Researcher: The target is an alpha/beta hydrolase from Mycobacteriales, possibly just one domain of it. The binder is a nanobody, numbered sequentially along its chain.

Target sequence: MYLAEFVAPGPLTDDIADELSWKTAEFTSRIVLIVHGRRVGAQCLSLCWKELKIRRGTAVAVTTDRGFHPPDLEDRRALKEFTELFQTLTARR

Starting binder: EVQLVESGGGLVQAGGSLRLFCAASGFTFDDHDDAWLRQAPGKRREWVALITSDGSTYYADSVKDRFTISRDNAKNTVSLQMNSLKPEDTAIYFCARFPPGYGPLWGQGTQVTVSS

A model of the two together, with the target as the first chain:
């Protein structure tokens, strides 16, 4: 399991949450978002983002595991790509 | 080989109900999320409902309290009960499965048409 922690540059929106949900489909990895002590699968973001109450300054953690193409390397790549996309999209706000 | 096949779509009058089914064939997964998505003409595909491996459910605001996602692991099926249907619910409905380590699986879709 791999872990990244960062501070959200800005809030989610319907479009940002939808794009992040679709990003998870590029990987076989399980991608989990941890916010305000809640643990949520990242593919759920398009449907649950409002409940997470993510704003500029919110502490966010992301974990990846069980990637298969190849094991471990895919999890590190998924972690990097997902967290970079999250920060890029939310920084535009 | 693993396939997802949707069924239960059709034509229904506004206010009516339909129940969609998604049958997964192939080997059984021990840990997966399942979802329903839809695509209306001229619109992008949208997430409608999701059920997590631990049984938690999530819904788009536009369908909340009208649609219910459920899963029967013994039959390897996922269903979407759609009540109080509106013309704006007209779309092709797709099921999706997210088993870690295997990547996402997609169905081919079933048409739902709601007439006024």
């Amino acid at each position: 399991m791999y872990l990244a922690e960062f501070v959200a540059p800005g809030p989610l929106t319907d479009d940002i949450a939808d794009e992040l949900s679709w990003k998870t489909a590029e990987f076989t990895s399980r991608i989990v978002l941890i916010v305000h002590g809640r643990r949520v699968g990242a593919q759920c973001l398009s449907l649950c983002w409002k409940e997470l109450k993510i704003r500029r300054g919110t502490a966010v953690a992301v974990t990846t595991d069980r990637g298969f193409h190849p094991p471990d390397l895919e999890d590190r790549r998924a972690l990097k790509e997902f967290t970079e996309l999250f920060q890029t999209l939310t920084a535009r706000r | 080989e693993v396939q997802l096949v949707e069924s239960g779509g059709g034509l229904v009058q506004a206010g009516g109900s339909l129940r969609l089914f998604c049958a997964a064939s192939g080997f059984t997964f021990d840990d997966h999320d399942d979802a329903w998505l839809r695509q209306a003409p001229g619109k992008r595909r949208e997430w409608v409902a999701l059920i997590t491996s631990d049984g938690s459910t999530y819904y788009a605001d536009s369908v909340k309290d009208r649609f219910t996602i459920s899963r029967d692991n013994a039959k390897n099926t996922v269903s979407l009960q759609m009540n109080s249907l509106k013309p704006e619910d007209t779309a092709i409905y797709f099921c999706a499965r997210f088993p870690p380590g295997y990547g996402p699986l997609w169905g081919q879709g079933t048409q739902v048409t709601v007439s006024s």

Where is the site?

Modeller: It spans two helical stretches of the target, around Trp22 and from Gln43 to Glu51, plus strands and loops carrying Thr28, Arg30, Arg38, Arg66 and His69. The structures and the effects of substitutions are all computed, not measured. Each trial is compared with the template, the best binder so far.

Researcher: Does changing the binder's serine 56 to arginine improve predicted affinity?

Modeller: No, predicted affinity is about steady. Ser56 in CDR2 has no stable contact, and arginine only brings a positive charge near the target's Arg38. The binder's Arg44 also loses its salt bridge to target Asp15. The template stays.

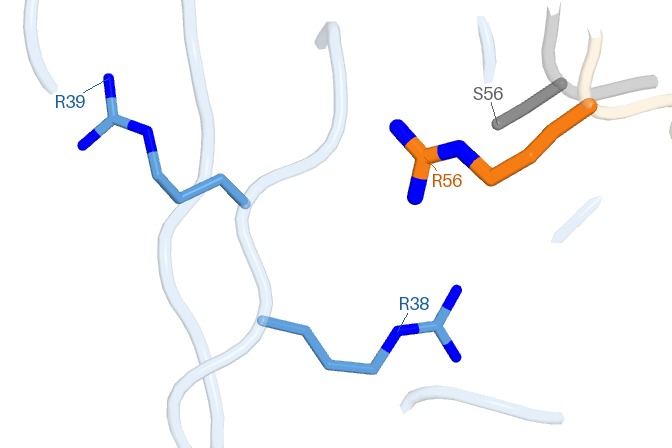
Serine 56 to arginine near target Arg38 and Arg39, with the old side chain gray, the new one orange and target residues blue. Throughout, dashed lines are the polar contacts of just the one model drawn; the text follows the consensus of the predictions, so the two can differ.

Researcher: True or false: leucine 50 to phenylalanine, serine 56 to arginine, proline 100 to glycine and glycine 103 to threonine together boost affinity.

Modeller: True, predicted affinity goes up, and this becomes the template. Phe50 in CDR2 lies against target Gln43 and Cys44, as leucine did, and Arg56 hydrogen-bonds to the backbone of target Arg39. In CDR3, Gly100 gives up proline's contacts with target Arg30 and Arg66, and Thr103 has no stable partner. The binder's Phe29 gains contact with target Arg66 and Phe68, although some polar links elsewhere disappear. No single substitution can take the credit.

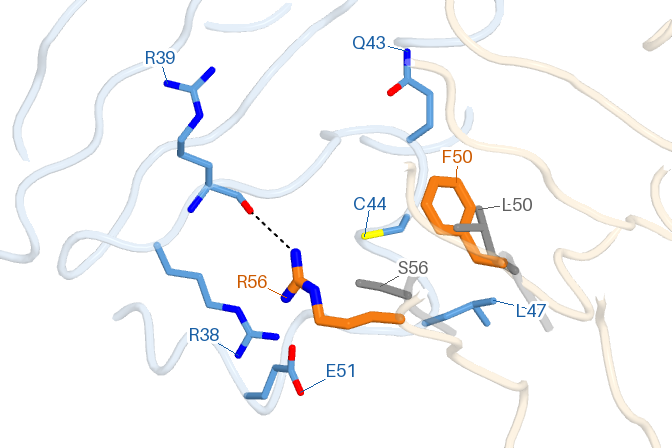
Leucine 50 to phenylalanine and serine 56 to arginine, with target Arg38, Arg39, Gln43 and Cys44.

Researcher: How is the favourability of binding affected by aspartate 31 to serine, proline 99 to threonine, glycine 100 to aspartate and tyrosine 102 to leucine?

Modeller: It falls sharply in the prediction. Asp100 forms salt bridges with target Arg30 and Arg66, but Ser31 and Thr99 lose their predecessors' hold on that arginine patch. Leu102 gives up tyrosine's hydrogen bond to target His69, and the binder's Phe29 loses its packing. The new charge pairs apparently cannot offset these losses.

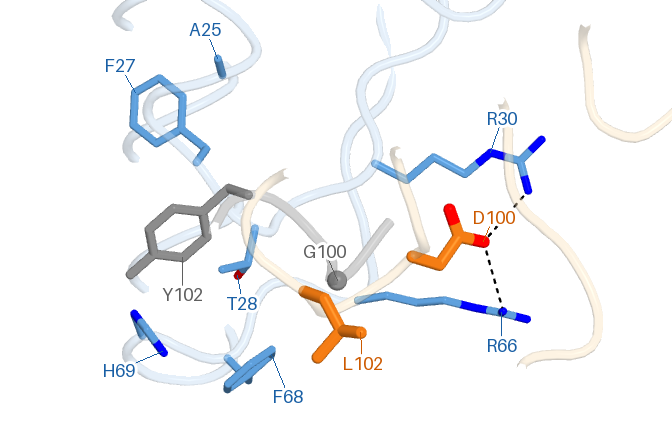
Glycine 100 to aspartate and tyrosine 102 to leucine, with target Thr28, Arg30, Arg66 and His69.

Researcher: Characterise the outcome of phenylalanine 98 to serine.

Modeller: Improved binding is predicted, so Ser98 joins the template. Phenylalanine rests on target Gln43, whereas serine only grazes it, Ser29 and Arg30. The binder's Arg56 also loses its hydrogen bond. These contacts don't explain the gain; perhaps a small side chain lets CDR3 settle better.

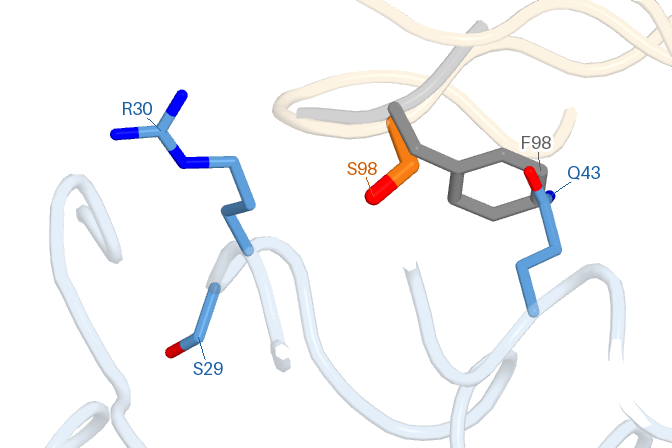
Phenylalanine 98 to serine beside target Ser29, Arg30 and Gln43.

Researcher: Is the phenylalanine 50 to leucine variant expected to keep, gain or lose binding?

Modeller: It is likely to lose a great deal. In this template the ring covers target Gln43, Cys44 and Leu47, while leucine reaches only Cys44. Both are hydrophobic, so the ring's breadth probably matters on this helix. Phe50 stays.

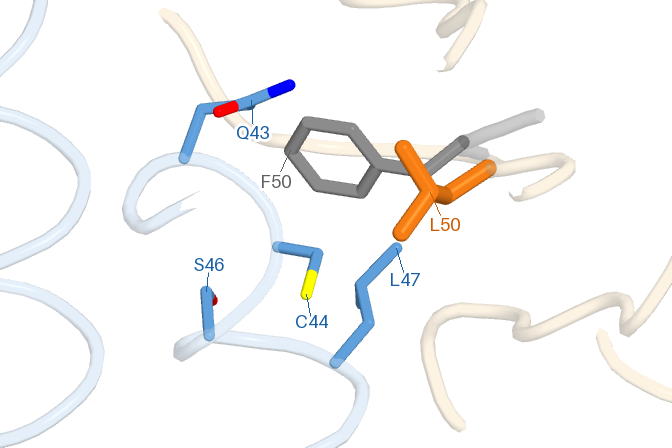
Phenylalanine 50 to leucine against target Gln43, Cys44 and Leu47.

Researcher: Does aspartate 31 to asparagine improve affinity?

Modeller: No, predicted affinity drops. This CDR1 residue trades its salt bridge with target Arg30 for a backbone hydrogen bond, and the binder's Pro99 loses contact with target Arg66. Asparagine is similar in size but neutral, which suggests that the negative charge is useful.

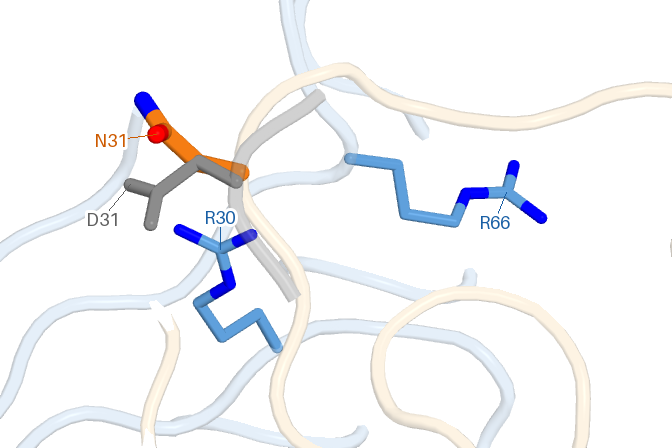
Aspartate 31 to asparagine near target Arg30 and Arg66.

Researcher: True or false: glycine 100 to proline boosts affinity.

Modeller: False; predicted affinity stays about level. Glycine's backbone now hydrogen-bonds to that of target Thr28. Proline, which has no backbone NH, rests against Thr28 instead, perhaps a fair exchange. The template keeps glycine.

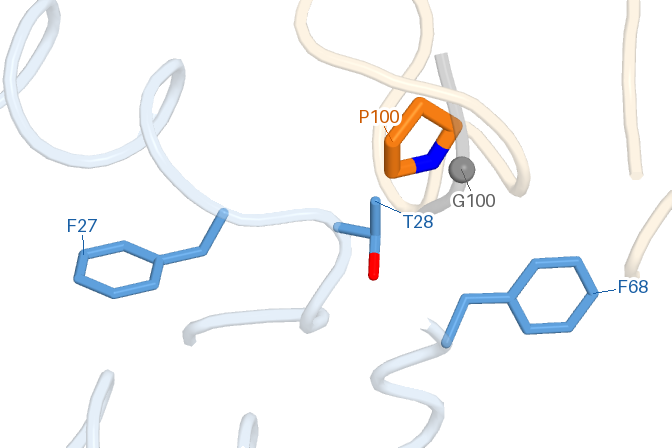
Glycine 100 to proline beside target Phe27, Thr28 and Phe68.

Researcher: How does binding respond to phenylalanine 29 to valine, arginine 97 to tyrosine, proline 99 to tyrosine and glycine 100 to methionine?

Modeller: It is predicted to weaken greatly. Val29 scarcely reaches target Arg66, where phenylalanine packed, and position 97 only brushes target Gln43 either way. Tyr99 keeps Arg66 but loses Arg30, and Met100 loses the Thr28 backbone bond without finding a partner. Any of these could contribute.

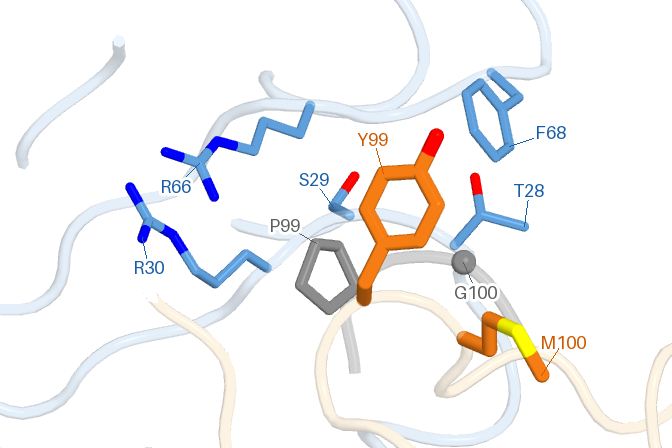
Proline 99 to tyrosine and glycine 100 to methionine, with target Thr28, Arg30 and Arg66.

Researcher: What is the outcome of phenylalanine 50 to leucine with tyrosine 102 to arginine?

Modeller: Severely impaired binding is predicted, with no reliable docked arrangement. In the template, Phe50 covers the target's Gln43 helix and Tyr102 lies on target Trp22 and Ala25. Leu50 is already costly alone, so this says little about arginine.

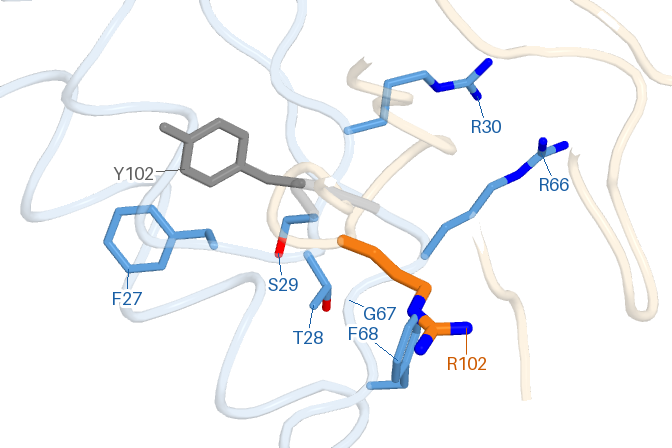
Tyrosine 102 to arginine, laid onto the template's pose, near target Phe27, Thr28, Arg30 and Arg66.

Researcher: Should binding hold, rise or fall with phenylalanine 29 to leucine, arginine 56 to leucine, serine 98 to phenylalanine and tyrosine 102 to phenylalanine?

Modeller: It is expected to fall steeply. Leu29 hardly meets target Arg66, and Phe102 keeps target Ala25 but loses Trp22. Leu56 removes the like charge near target Arg38 but makes no stable contact. Phe98 returns to target Gln43, undoing an earlier gain, and the binder's Tyr58 loses its hydrogen bond to target Glu51. The causes can't be separated.

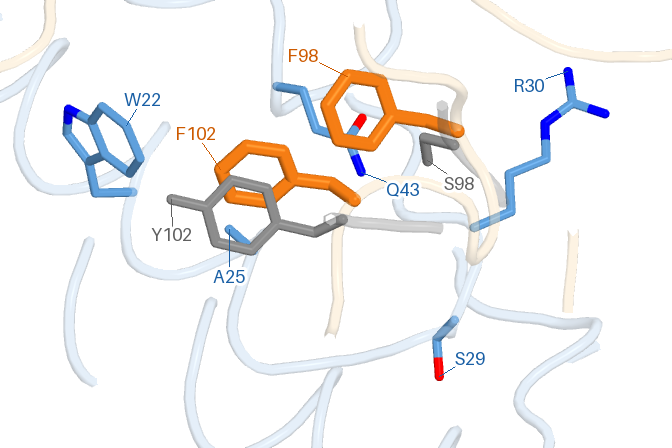
Tyrosine 102 to phenylalanine and serine 98 to phenylalanine, with target Trp22, Ala25 and Gln43.

Researcher: Does affinity improve with phenylalanine 50 to tyrosine, tyrosine 58 to tryptophan, alanine 96 to lysine and proline 99 to glycine?

Modeller: No, predicted affinity drops a long way. Trp58 keeps the Glu51 bond and adds target Cys44, while Lys96 reaches target Ala25. However, Tyr50 misses target Leu47, Gly99 gives up proline's packing on the arginine patch, and Gly100 loses its Thr28 bond. Replacing rigid proline with flexible glycine may loosen CDR3, though that isn't isolated.

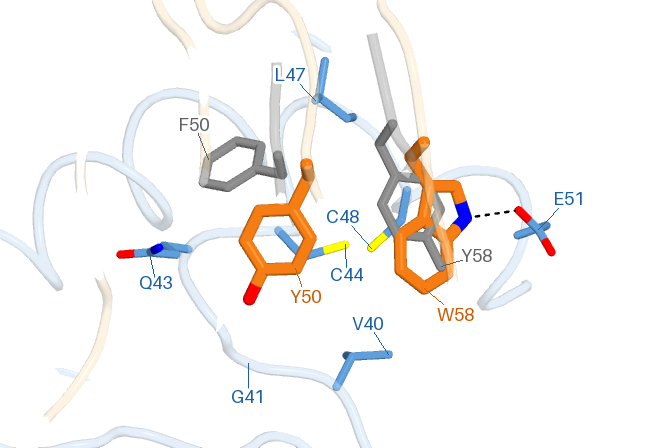
Tyrosine 58 to tryptophan and phenylalanine 50 to tyrosine, with target Gln43, Cys44, Leu47 and Glu51.

Researcher: True or false: alanine 35 to glutamine with phenylalanine 50 to leucine boosts affinity.

Modeller: False; predicted affinity goes down. Where alanine only skims target Gln43, Gln35 packs against it and hydrogen-bonds to its backbone. Leu50 again reaches only Cys44. The loss is milder than with leucine alone, so glutamine may partly compensate.

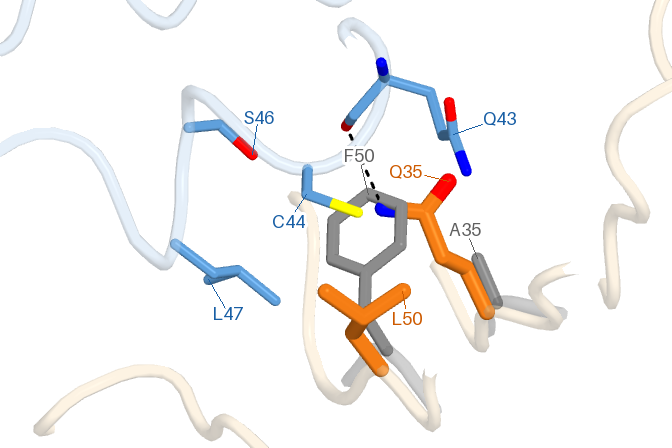
Phenylalanine 50 to leucine and alanine 35 to glutamine, with target Gln43, Cys44 and Leu47.

Researcher: How is binding affected by phenylalanine 50 to leucine with glycine 100 to proline?

Modeller: It becomes far less favourable in the model, which finds no dependable placement. Both the ring on the target helix and glycine's bond to target Thr28 are removed. Proline alone is tolerated, so leucine is the likelier cause.

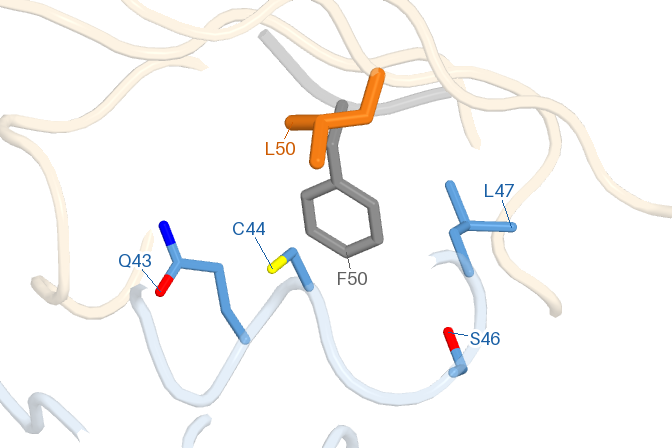
Phenylalanine 50 to leucine beside target Gln43, Cys44 and Leu47.

Researcher: Characterise the outcome of aspartate 33 to glutamine.

Modeller: Heavily impaired binding is predicted, and the complex is too uncertain to read. Asp33 only brushes target Gly41 and Gln43, so its contacts don't explain this. Its short, charged side chain may support the shape of CDR1.

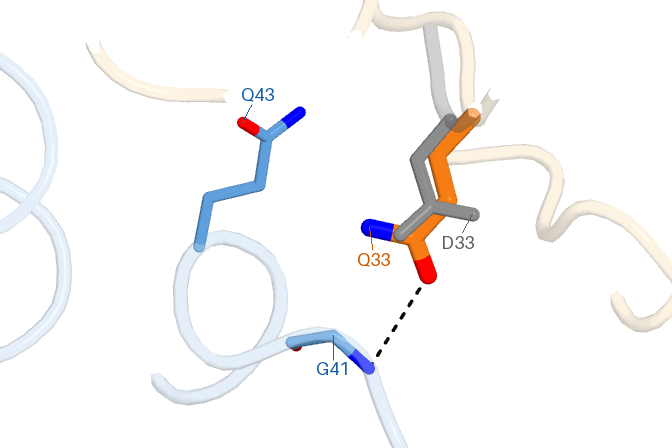
Aspartate 33 to glutamine near target Gly41 and Gln43.

Researcher: What is expected from aspartate 33 to threonine, phenylalanine 50 to tyrosine, tyrosine 59 to methionine and proline 99 to arginine?

Modeller: A large predicted loss, again without a trustworthy pose. Tyr59 only grazes target Leu47, but positions 33 and 50 have already proved sensitive. Arginine in place of Pro99 might also repel target Arg30 and Arg66.

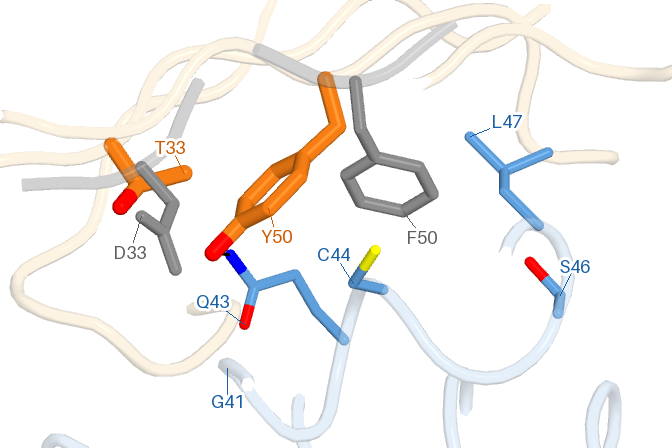
Phenylalanine 50 to tyrosine and aspartate 33 to threonine, with target Gly41, Gln43, Cys44 and Leu47.

Researcher: Do aspartate 31 to glutamate, threonine 57 to isoleucine, serine 98 to tryptophan and glycine 100 to tyrosine improve affinity?

Modeller: No, predicted affinity falls greatly. Glu31 pairs with both target Arg30 and Arg66, Trp98 rests on target Gln43, and Tyr100 trades the Thr28 bond for contacts with Arg30 and Gln43. Position 57 stays unengaged. The pose shifts, breaking the contacts of the binder's Phe29 with Arg66 and Tyr58 with Glu51. The bulkier CDR3 may displace the binder despite its new contacts.

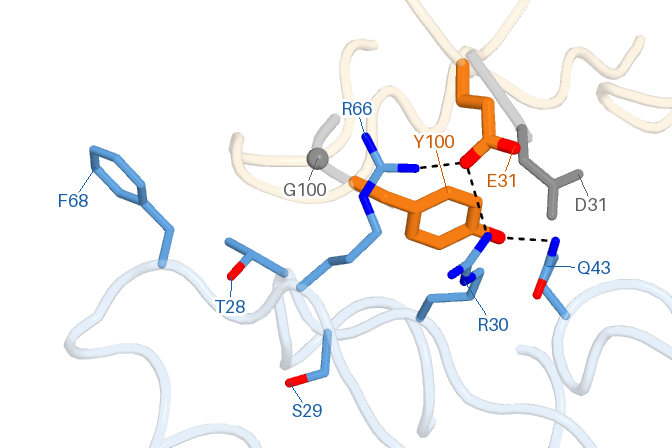
Glycine 100 to tyrosine and aspartate 31 to glutamate, with target Thr28, Arg30, Gln43 and Arg66.

Researcher: True or false: alanine 96 to leucine with tyrosine 102 to arginine boosts affinity.

Modeller: True, predicted affinity rises, making this the template. Leu96 packs against target Gln43, which alanine hardly reaches. Arg102 leaves tyrosine's spot on Trp22 and Ala25 to lie along target Glu26, Phe27, Thr28 and His69, and the binder's Trp47 picks up Ala25. A long, flexible side chain plausibly suits that loop, but neither substitution is tested alone.

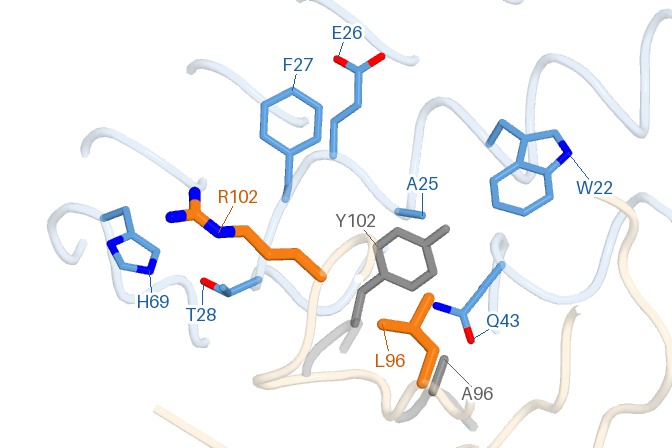
Tyrosine 102 to arginine and alanine 96 to leucine, with target Glu26, Phe27, Thr28, Gln43 and His69.

Researcher: How is binding affected by glycine 100 to tyrosine?

Modeller: It goes down sharply in the prediction, leaving no credible pose. Glycine sits backbone to backbone with target Thr28. Since compact proline is tolerated in an earlier template, tyrosine's bulk is the likely problem.

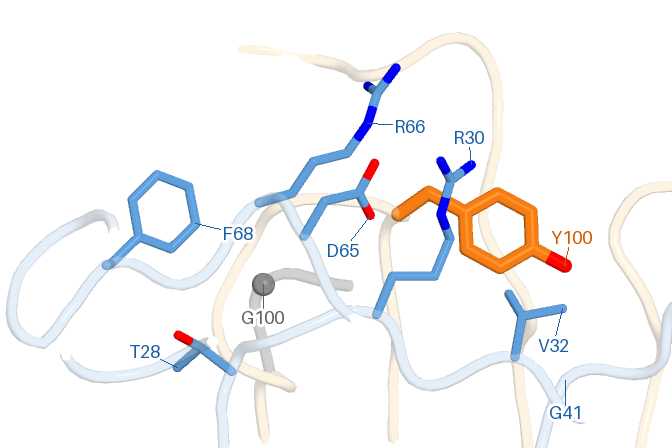
Glycine 100 to tyrosine, laid onto the template's pose, near target Thr28, Arg30, Arg66 and Phe68.

Researcher: Which design is best overall?

Modeller: The one carrying Phe50, Arg56, Leu96, Ser98, Gly100, Arg102 and Thr103. It is predicted to bind far better than the starting design, with a confidently modelled interface.

Final binder: EVQLVESGGGLVQAGGSLRLFCAASGFTFDDHDDAWLRQAPGKRREWVAFITSDGRTYYADSVKDRFTISRDNAKNTVSLQMNSLKPEDTAIYFCLRSPGGRTPLWGQGTQVTVSS

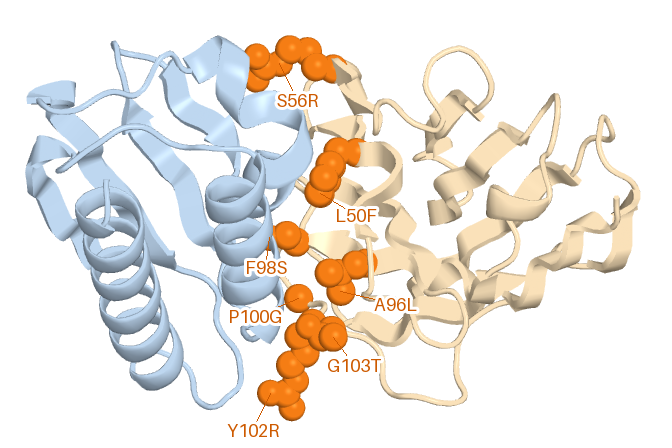
The whole final complex, with the target pale blue, the binder pale orange and side chains that differ from the start as orange spheres.

Researcher: What does this target want from a binder?

Modeller: The predictions favor broad, nonpolar cover for its helices: Phe50 and Leu96 at target Gln43, Tyr58 along Leu47 to Glu51, and framework Leu37 and Trp47 on Trp22. At target Arg30 and Arg66 they favor a negative charge at binder position 31, with Phe29 and Pro99 packing alongside. In CDR3 they favor a small residue at 98, glycine or proline at 100, and, together with Leu96, a long arginine at 102 following the target's loop. They argue against leucine at 50, neutralising Asp31, replacing Asp33 with glutamine, and putting bulky rings at 98 or 100, even when those add contacts.